Antibody variants against a bacterial AsnC family regulator

The target is a bacterial transcriptional regulator of the AsnC family, and the sequence used here may cover just one domain. The site in question combines helices, strands and their connecting loops.

Target sequence: MLTAIILINVERTRVNEVASELADMPAISEVFSVSGPYDLIAIARVRENEALAQLVTERLLTIDGIAKTQTLLAFKAYSRHDLEAMFSV

Starting antibody Fv: VH: EVQLVQSGAEVKKPGSSVKVSCKASGGKIIFEAFSWVRQAPGQGLEWMGGIIPIIDEINYAQKFQGRVTITADESTSTAYMELSSLRSEDTAVYYCARLMPSTVHGHYGIESWGQGTLVTVSS VL: NFMLTQPHSVSESPGKTVTISCTRSSGSIGSNYIYWYQQRPGSAPTTVIYRNDKLPSGVPDRFSGSIDSSSNSASLTISGLKTEDEADYYCQSYDSSLKSRVFGGGTKLTVL

Modelled complex:
């Protein structure tokens, strides 16, 4: 299981639409509307590096209104919560 | 829009296995979440298990644990459910179902259903 | 773990309103979303309510869903009944303890 942080810039007035479509994806656990140089932050969990590449280069590119993305692969997660309990089929 | 087409009806003997396929079109299966639900004649809906391929998450209903295997083949865009050690009470229509995504607070409901596959177990 | 209890059958005349209940046996009805499915005879089910009270595209707005914490139940309400609404209706929720989806027993709606 790999965790990635996807930083997203959105074309003007499309932020809510893009955020909603991202939040509907099984690989995306959370989407935040944020201040700073990016508009949205998405937390992704995927089985392996190839699945992350498919998510970013294929699935995200189908979303109208995304201007730029930057993907940060998480090396280690520090949490007092059981992250696996936040996902279920 | 992802569409689900299931394999045809099957007649099986007790003690054998059946593998039902569910081909997804209109999208890539790796990005979807699926459930398998069955319905015995004149009975209600019964959840069997589900799979989320992109995170490699598989869950089975306790009743079917050890007899059911759910897989996905991304190269053919096809999900599979295999049920082993068949009995007459396993006679049912088997549905694949695409799950709608949900937030952390909600769990996936079903967005769309395959047409169903009748499996008859008789001697 | 819990059960979802529905009436076995309900009936009502065309043009009238019917309500189908879905009562959770233990734990709060609000712990997880409720979904409603319609199954016409000989057909696969279709979703008519998602996330308690929302309508998928293509479902008439005479269908509505609600949650009642005091009775620990969900309800599907169909107003302006039409003969095409005659079907079996199932509620569904998630059981966190079993990591399983739970269906109600189903309700046969007859439109007389």
């Amino acid at each position: 299981m790999l965790t990635a942080i996807i930083l997203i810039n959105v074309e003007r007035t499309r932020v809510n639409e893009v955020a909603s479509e991202l939040a509907d994806m099984p690989a995306i656990s959370e989407v935040f509307s944020v201040s700073g140089p990016y508009d949205l932050i998405a937390i992704a969990r995927v089985r392996e590096n190839e699945a992350l590449a498919q998510l970013v280069t294929e699935r995200l590119l189908t979303i109208d209104g995304i201007a730029k993305t930057q993907t940060l692969l998480a090396f280690k997660a520090y949490s007092r919560h059981d992250l696996e309990a936040m996902f279920s089929v | 829009e992802v569409q689900l087409v299931q394999s045809g009806a099957e007649v099986k003997k007790p003690g054998s296995s059946v593998k039902v396929s569910c081909k997804a079109s209109g999208g890539k299966i790796i990005f979807e979440a699926f459930s398998w639900v069955r319905q015995a004649p004149g009975q209600g809906l019964e959840w069997m298990g589900g799979i989320i391929p992109i995170i490699d998450e598989i869950n089975y209903a306790q009743k079917f644990q050890g007899r059911v295997t759910i897989t996905a083949d991304e190269s053919t865009s096809t999900a599979y459910m295999e049920l082993s050690s068949l009995r007459s009470e396993d006679t049912a229509v088997y549905y694949c179902a695409r799950l709608m995504p949900s937030t952390v607070h909600g769990h996936y409901g079903i967005e769309s259903w395959g047409q169903g596959t009748l499996v008859t177990v008789s001697s | 773990n819990f059960m979802l209890t529905q009436p076995h059958s309900v009936s009502e005349s065309p043009g009238k309103t019917v309500t189908i209940s879905c009562t959770r046996s233990s734990g709060s009805i609000g712990s997880n979303y409720i979904y409603w499915y319609q199954q016409r005879p000989g057909s696969a089910p279709t979703t008519v309510i998602y996330r308690n009270d929302k309508l998928p595209s293509g479902v008439p707005d005479r269908f509505s869903g609600s949650i009642d914490s005091s009775s620990n139940s969900a309800s599907l309400t169909i107003s302006g009944l039409k003969t095409e609404d005659e079907a079996d209706y199932y509620c569904q929720s998630y059981d966190s303890s079993l990591k399983s989806r739970v269906f109600g027993g189903g309700t046969k709606l007859t439109v007389l």

Every structure and every effect on binding described here comes from computation rather than measurement. Antibody residues carry H: for the heavy chain or L: for the light chain, target residues have no prefix, and numbering runs sequentially along each chain.

At the start, CDR-H1 lies against the helix bearing Q54 and E58, CDR-H2 sits by V46 and R47, CDR-H3 touches D24, and CDR-L3 reaches S88 and V89. Each round alters the best design so far, called the template, and is judged against it.

Round 1. What does H:P101->K/H:T103->G do in CDR-H3?

Prediction: The variant is predicted to bind far better and becomes the template. Where proline only rests on D24, lysine lies against D24 and M25 and hydrogen bonds to the backbone of A23, M25 and I28. Threonine has no stable contact, whereas the glycine backbone bonds to D24, and neighbouring H:V104 now meets A23. Lysine's ammonium group suits backbone carbonyls, and glycine may let the loop approach closely, but this round cannot divide the credit.

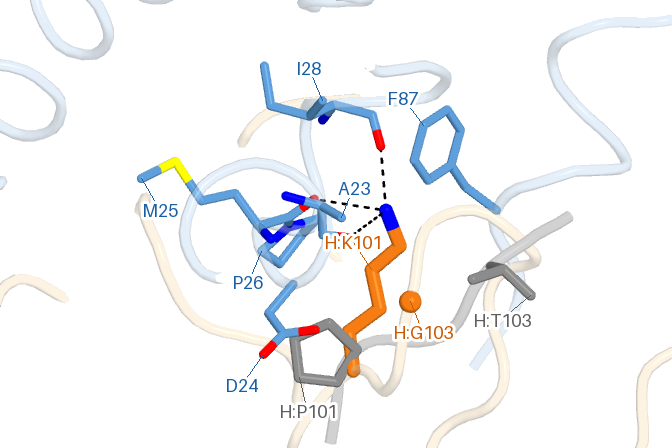
H:P101->K/H:T103->G near A23, D24, M25 and I28, with old side chains in gray, new ones in orange and target residues in blue. In every panel, a dashed line is a polar contact in that particular model; only those that persist from model to model count as bonds in the text.

Round 2. How does L:Y94->T in CDR-L3 fare?

Prediction: It comes out ahead in the prediction and is carried forward. Although L:Y94 touches S88 in the starting design, it has no lasting target contact in the template, and neither does threonine. The contacts do not explain the gain.

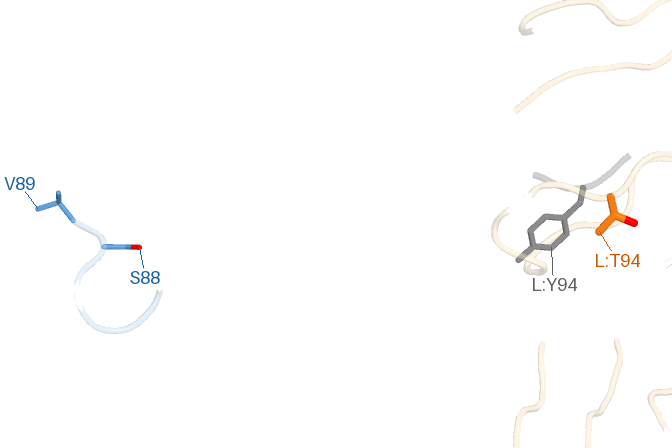
L:Y94->T, shown with S88 and V89.

Round 3. What follows from H:Y108->T in CDR-H3?

Prediction: Binding is predicted to be far weaker, so tyrosine stays. Its ring only grazes P26, and threonine makes no stable contact. Meanwhile H:K101 loses its hydrogen bonds to A23 and M25 and ends up near the like charge of R59. The ring may therefore help hold the lysine in position.

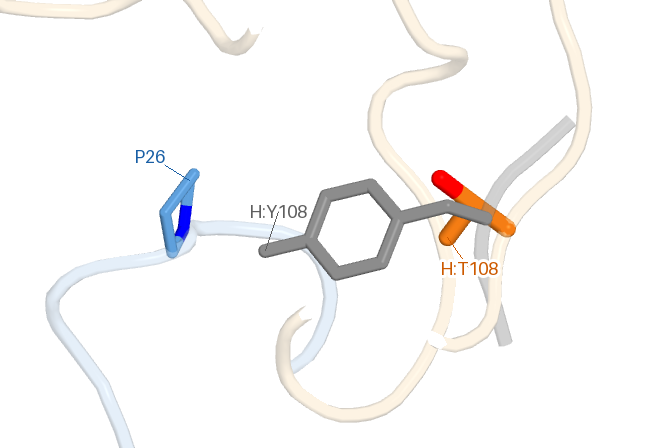
H:Y108->T beside P26.

Round 4. What is the effect of H:K101->S?

Prediction: The variant underperforms by a wide margin in silico and is set aside. Serine bonds to the D24 backbone, but lysine's bonds to A23, M25 and I28 disappear, as do the H:G103 bond to D24 and the H:V104 contact with A23. Serine is probably too short to reach the same backbone groups.

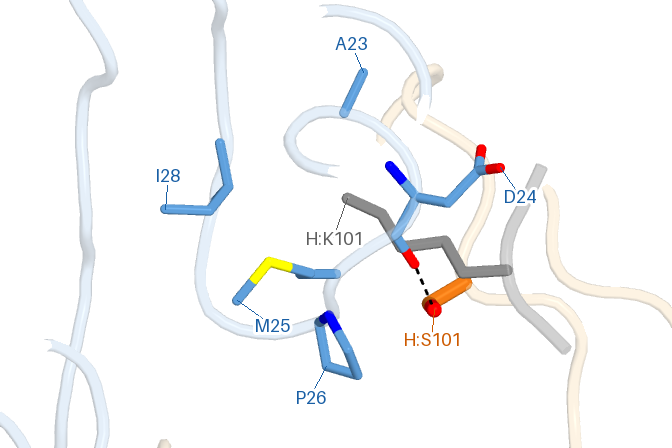
H:K101->S with A23, D24, M25, P26 and I28.

Round 5. What happens with H:K28->I/H:G103->H, in CDR-H1 and CDR-H3?

Prediction: The pair is predicted to impair binding severely, and the template stands. In the template, H:K28 forms a salt bridge with E58 and the H:G103 backbone bonds to D24. The variant cannot be placed reliably on the target, so its contacts are unknown. Lost charge, added bulk or both could be responsible.

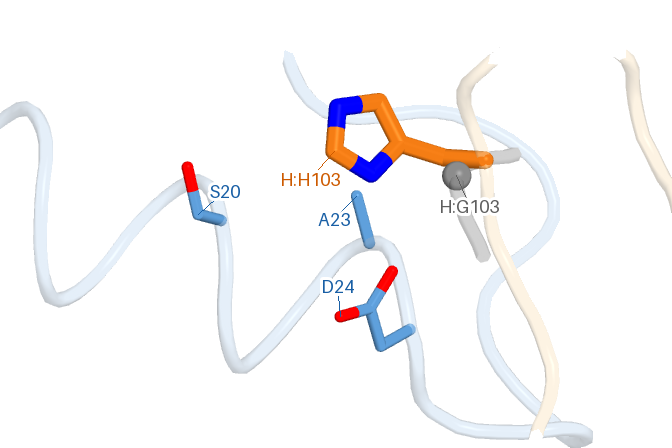
H:G103->H near S20, A23 and D24.

Round 6. How does H:K101->Y compare with the template?

Prediction: It is predicted to bind far worse, and lysine remains. Tyrosine still lies against D24, M25 and P26 but makes none of lysine's hydrogen bonds. H:G103 switches its backbone bond from D24 to A23, and H:V104 loses touch with A23. Covering the same surface seems a poor replacement for lysine's polar contacts.

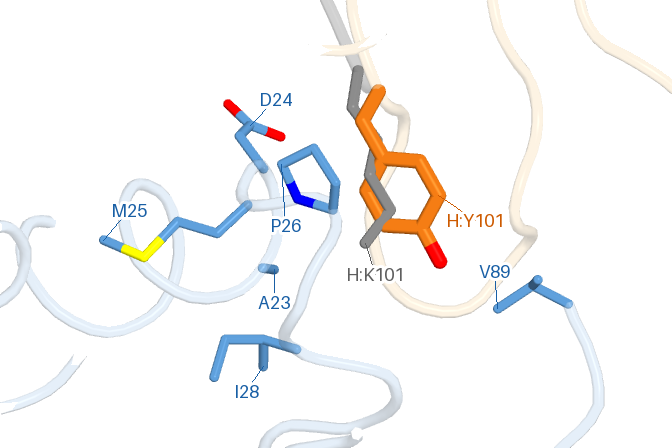
H:K101->Y with A23, D24, M25, P26 and I28.

Round 7. What does H:I54->Y do in CDR-H2?

Prediction: This variant falls far behind in the prediction and is dropped. Isoleucine nestles among A27, V46 and L55 while its backbone bonds to that of R47. With tyrosine, no dependable arrangement of the complex emerges. A plausible reading is that this hydrophobic patch cannot house a larger ring with a polar tip.

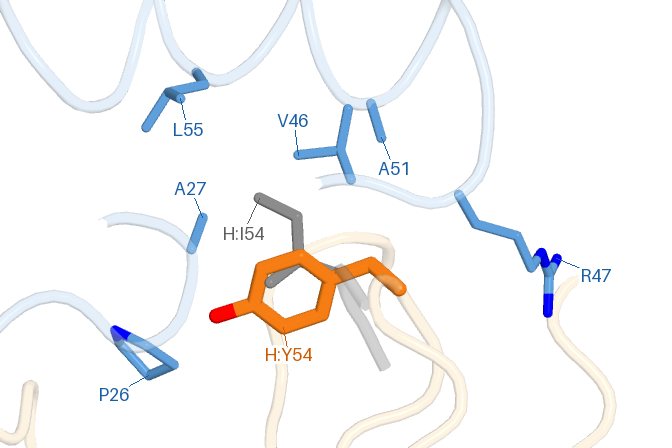
H:I54->Y among A27, V46, R47 and L55.

Round 8. What comes of adding a hydroxyl in CDR-H1 through H:F31->Y?

Prediction: The variant is predicted to bind more weakly, so phenylalanine stays. H:F31 lies across Q54, L55, E58 and R59. Tyrosine adds hydrogen bonds to E58 and the Q54 backbone, but both it and H:I54 lose contact with L55. The new bonds apparently do not repay the lost hydrophobic packing.

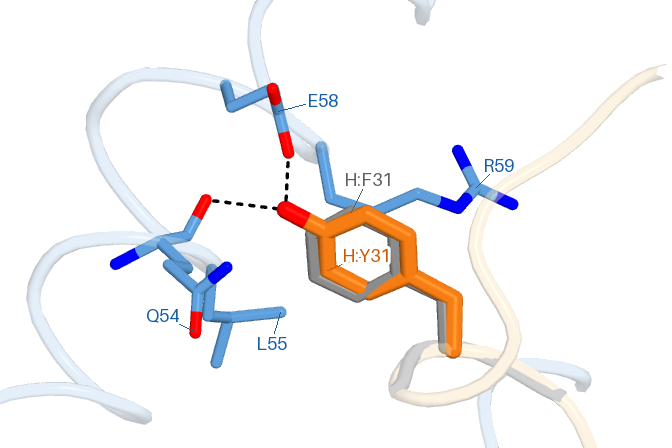
H:F31->Y against Q54, L55, E58 and R59.

Round 9. How does H:K28->R/H:K101->R fare?

Prediction: It underperforms badly in silico, and both lysines are retained. In the template they engage E58 and the backbone around M25, but the variant's placement is too uncertain to assign contacts. Since arginine preserves the charge, shape or hydrogen bond geometry probably matters at one or both positions.

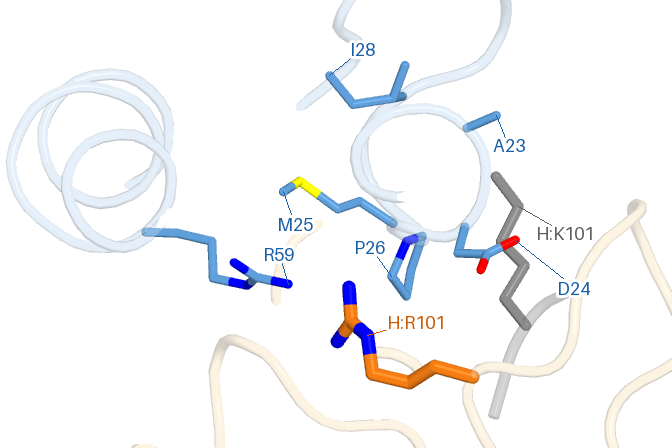
H:K101->R with A23, D24, M25, I28 and R59.

Round 10. What results from H:F31->Y/H:Y108->F?

Prediction: The pair is predicted to bind far more weakly and is not kept. H:Y31 again trades L55 for hydrogen bonds to Q54 and E58, while H:F108 rests on P26, which tyrosine only brushes. The antibody shifts, gaining contacts with M1 and V89 as H:I30 leaves A51 and H:K101 stops packing against M25. The larger setback than in round 8 suggests a role for the H:Y108 hydroxyl, at least alongside H:Y31.

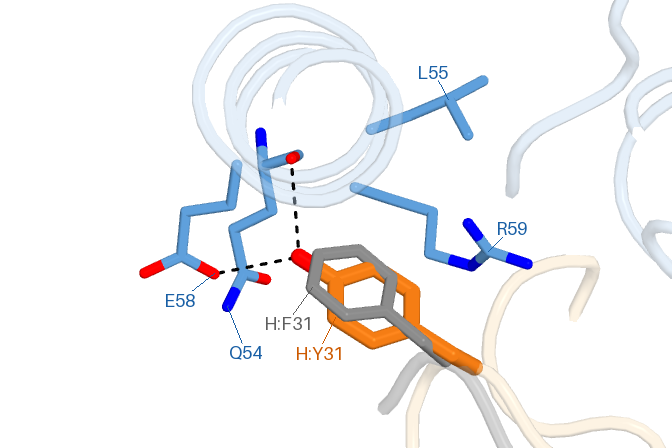
H:F31->Y beside Q54, L55, E58 and R59.

Round 11. What about H:D56->N/H:K101->S, in CDR-H2 and CDR-H3?

Prediction: It comes out far behind in the prediction, leaving the template unchanged. Asparagine touches R47 as aspartate does, while serine again replaces lysine's hydrogen bonds with a bond to the D24 backbone. The antibody moves, and H:V104 loses A23, S29 and E30. Serine alone is very costly in round 4, so the effect of asparagine remains unclear.

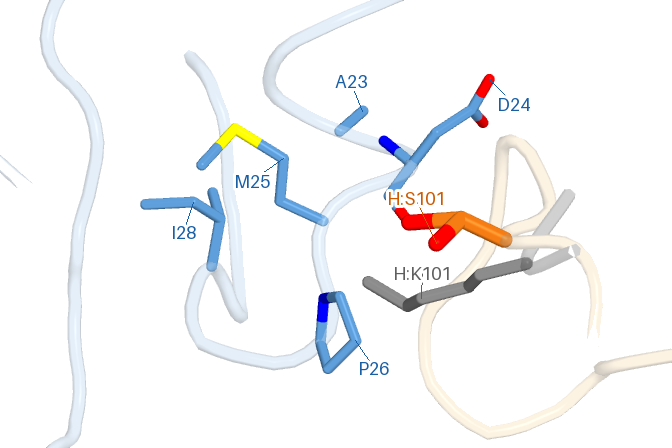
H:K101->S near A23, D24, M25, P26 and I28.

Round 12. What does H:G103->R do?

Prediction: It is predicted to impair binding greatly, so glycine stays. Arginine leans on A23, but the backbone bond to D24 is gone, and the antibody shifts so that H:V104 leaves A23, S29 and E30. There seems to be little room for a large side chain here, which also fits the histidine variant in round 5.

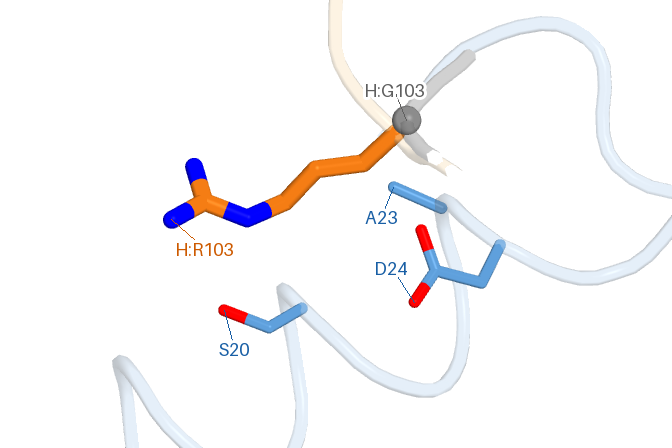
H:G103->R near S20, A23 and D24.

Round 13. What happens when H:K101->P restores the starting residue?

Prediction: The variant is predicted to bind far worse and is discarded. Proline keeps only a contact with D24, and its side chain cannot donate hydrogen bonds. The antibody again moves, with H:V104 losing A23, S29 and E30. Because H:G103 is still present, this comparison shows that lysine contributes in its own right.

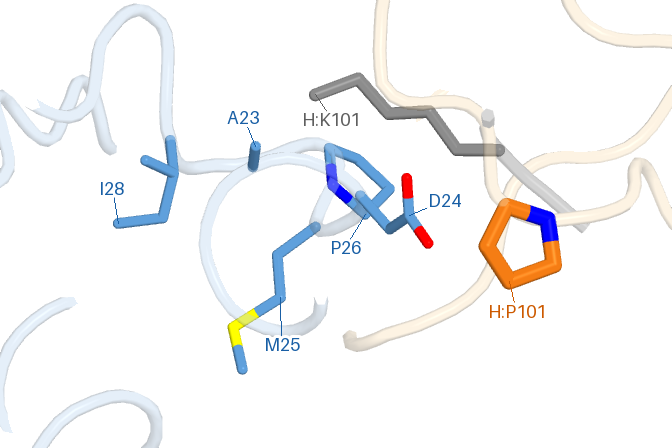
H:K101->P with A23, D24, M25, P26 and I28.

Round 14. What is the effect of L:R101->L in CDR-L3?

Prediction: The variant is predicted to bind more tightly and becomes the template. Arginine bonds to the V89 backbone in the starting design, but by this stage neither it nor leucine holds a consistent target contact. The substitution removes a positive charge, though the contacts offer no reason for the gain.

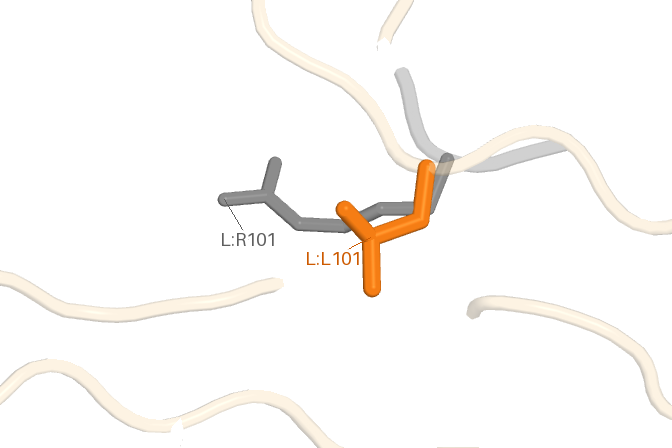
L:R101->L, with no target residue close enough to be drawn.

Round 15. How does H:I55->K in CDR-H2 fare?

Prediction: Computed binding is about the same, and the template keeps isoleucine. Both side chains lie against R45. Lysine's hydrocarbon stem may stand in for isoleucine, with its charged tip pointing away from the arginine.

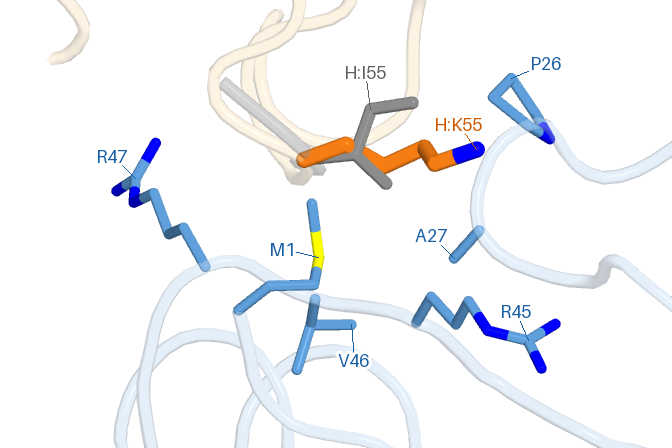
H:I55->K near M1, A27, R45, V46 and R47.

The best design overall is the template from round 14, carrying H:P101->K/H:T103->G/L:Y94->T/L:R101->L. It is predicted to bind far better than the starting design, and its interface is modelled with confidence.

Final sequence: VH: EVQLVQSGAEVKKPGSSVKVSCKASGGKIIFEAFSWVRQAPGQGLEWMGGIIPIIDEINYAQKFQGRVTITADESTSTAYMELSSLRSEDTAVYYCARLMKSGVHGHYGIESWGQGTLVTVSS VL: NFMLTQPHSVSESPGKTVTISCTRSSGSIGSNYIYWYQQRPGSAPTTVIYRNDKLPSGVPDRFSGSIDSSSNSASLTISGLKTEDEADYYCQSTDSSLKSLVFGGGTKLTVL

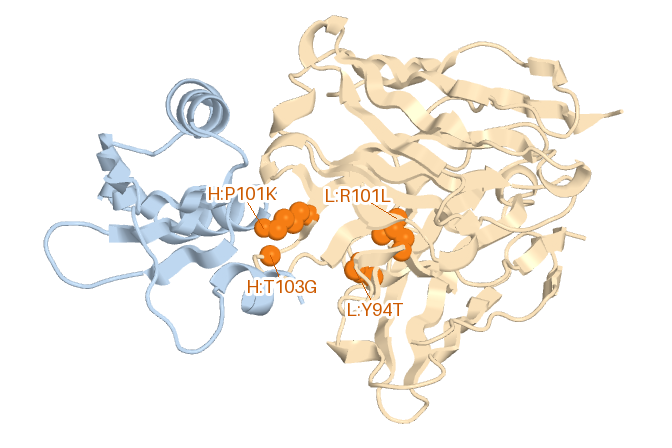
The whole final complex, with the target in pale blue, the antibody in pale orange and side chains that differ from the start as orange spheres.

Against this target, the predictions favor an interface carried mostly by the heavy chain. In CDR-H3 they favor lysine at H:101 to reach the backbone of A23, M25 and I28, glycine at H:103 beside D24, and tyrosine at H:108, perhaps as a support. H:V104 then lies against A23, S29 and E30. Around L55 they favor nonpolar side chains, with isoleucine at H:54 and phenylalanine at H:31.

The final model also has salt bridges from H:K28 to E58, framework H:E74 to R47 and L:R51 to D24, although no round tests them separately. H:55 tolerates isoleucine or lysine. Threonine at L:94 and leucine at L:101 are preferred for reasons the contacts do not reveal.

The predictions argue against serine, proline or tyrosine at H:101, bulk at H:103, threonine at H:108, and tyrosine at H:31 or H:54. More generally, they favor keeping CDR-H3 close to the target backbone and preserving hydrophobic packing, even when giving up that packing would add hydrogen bonds.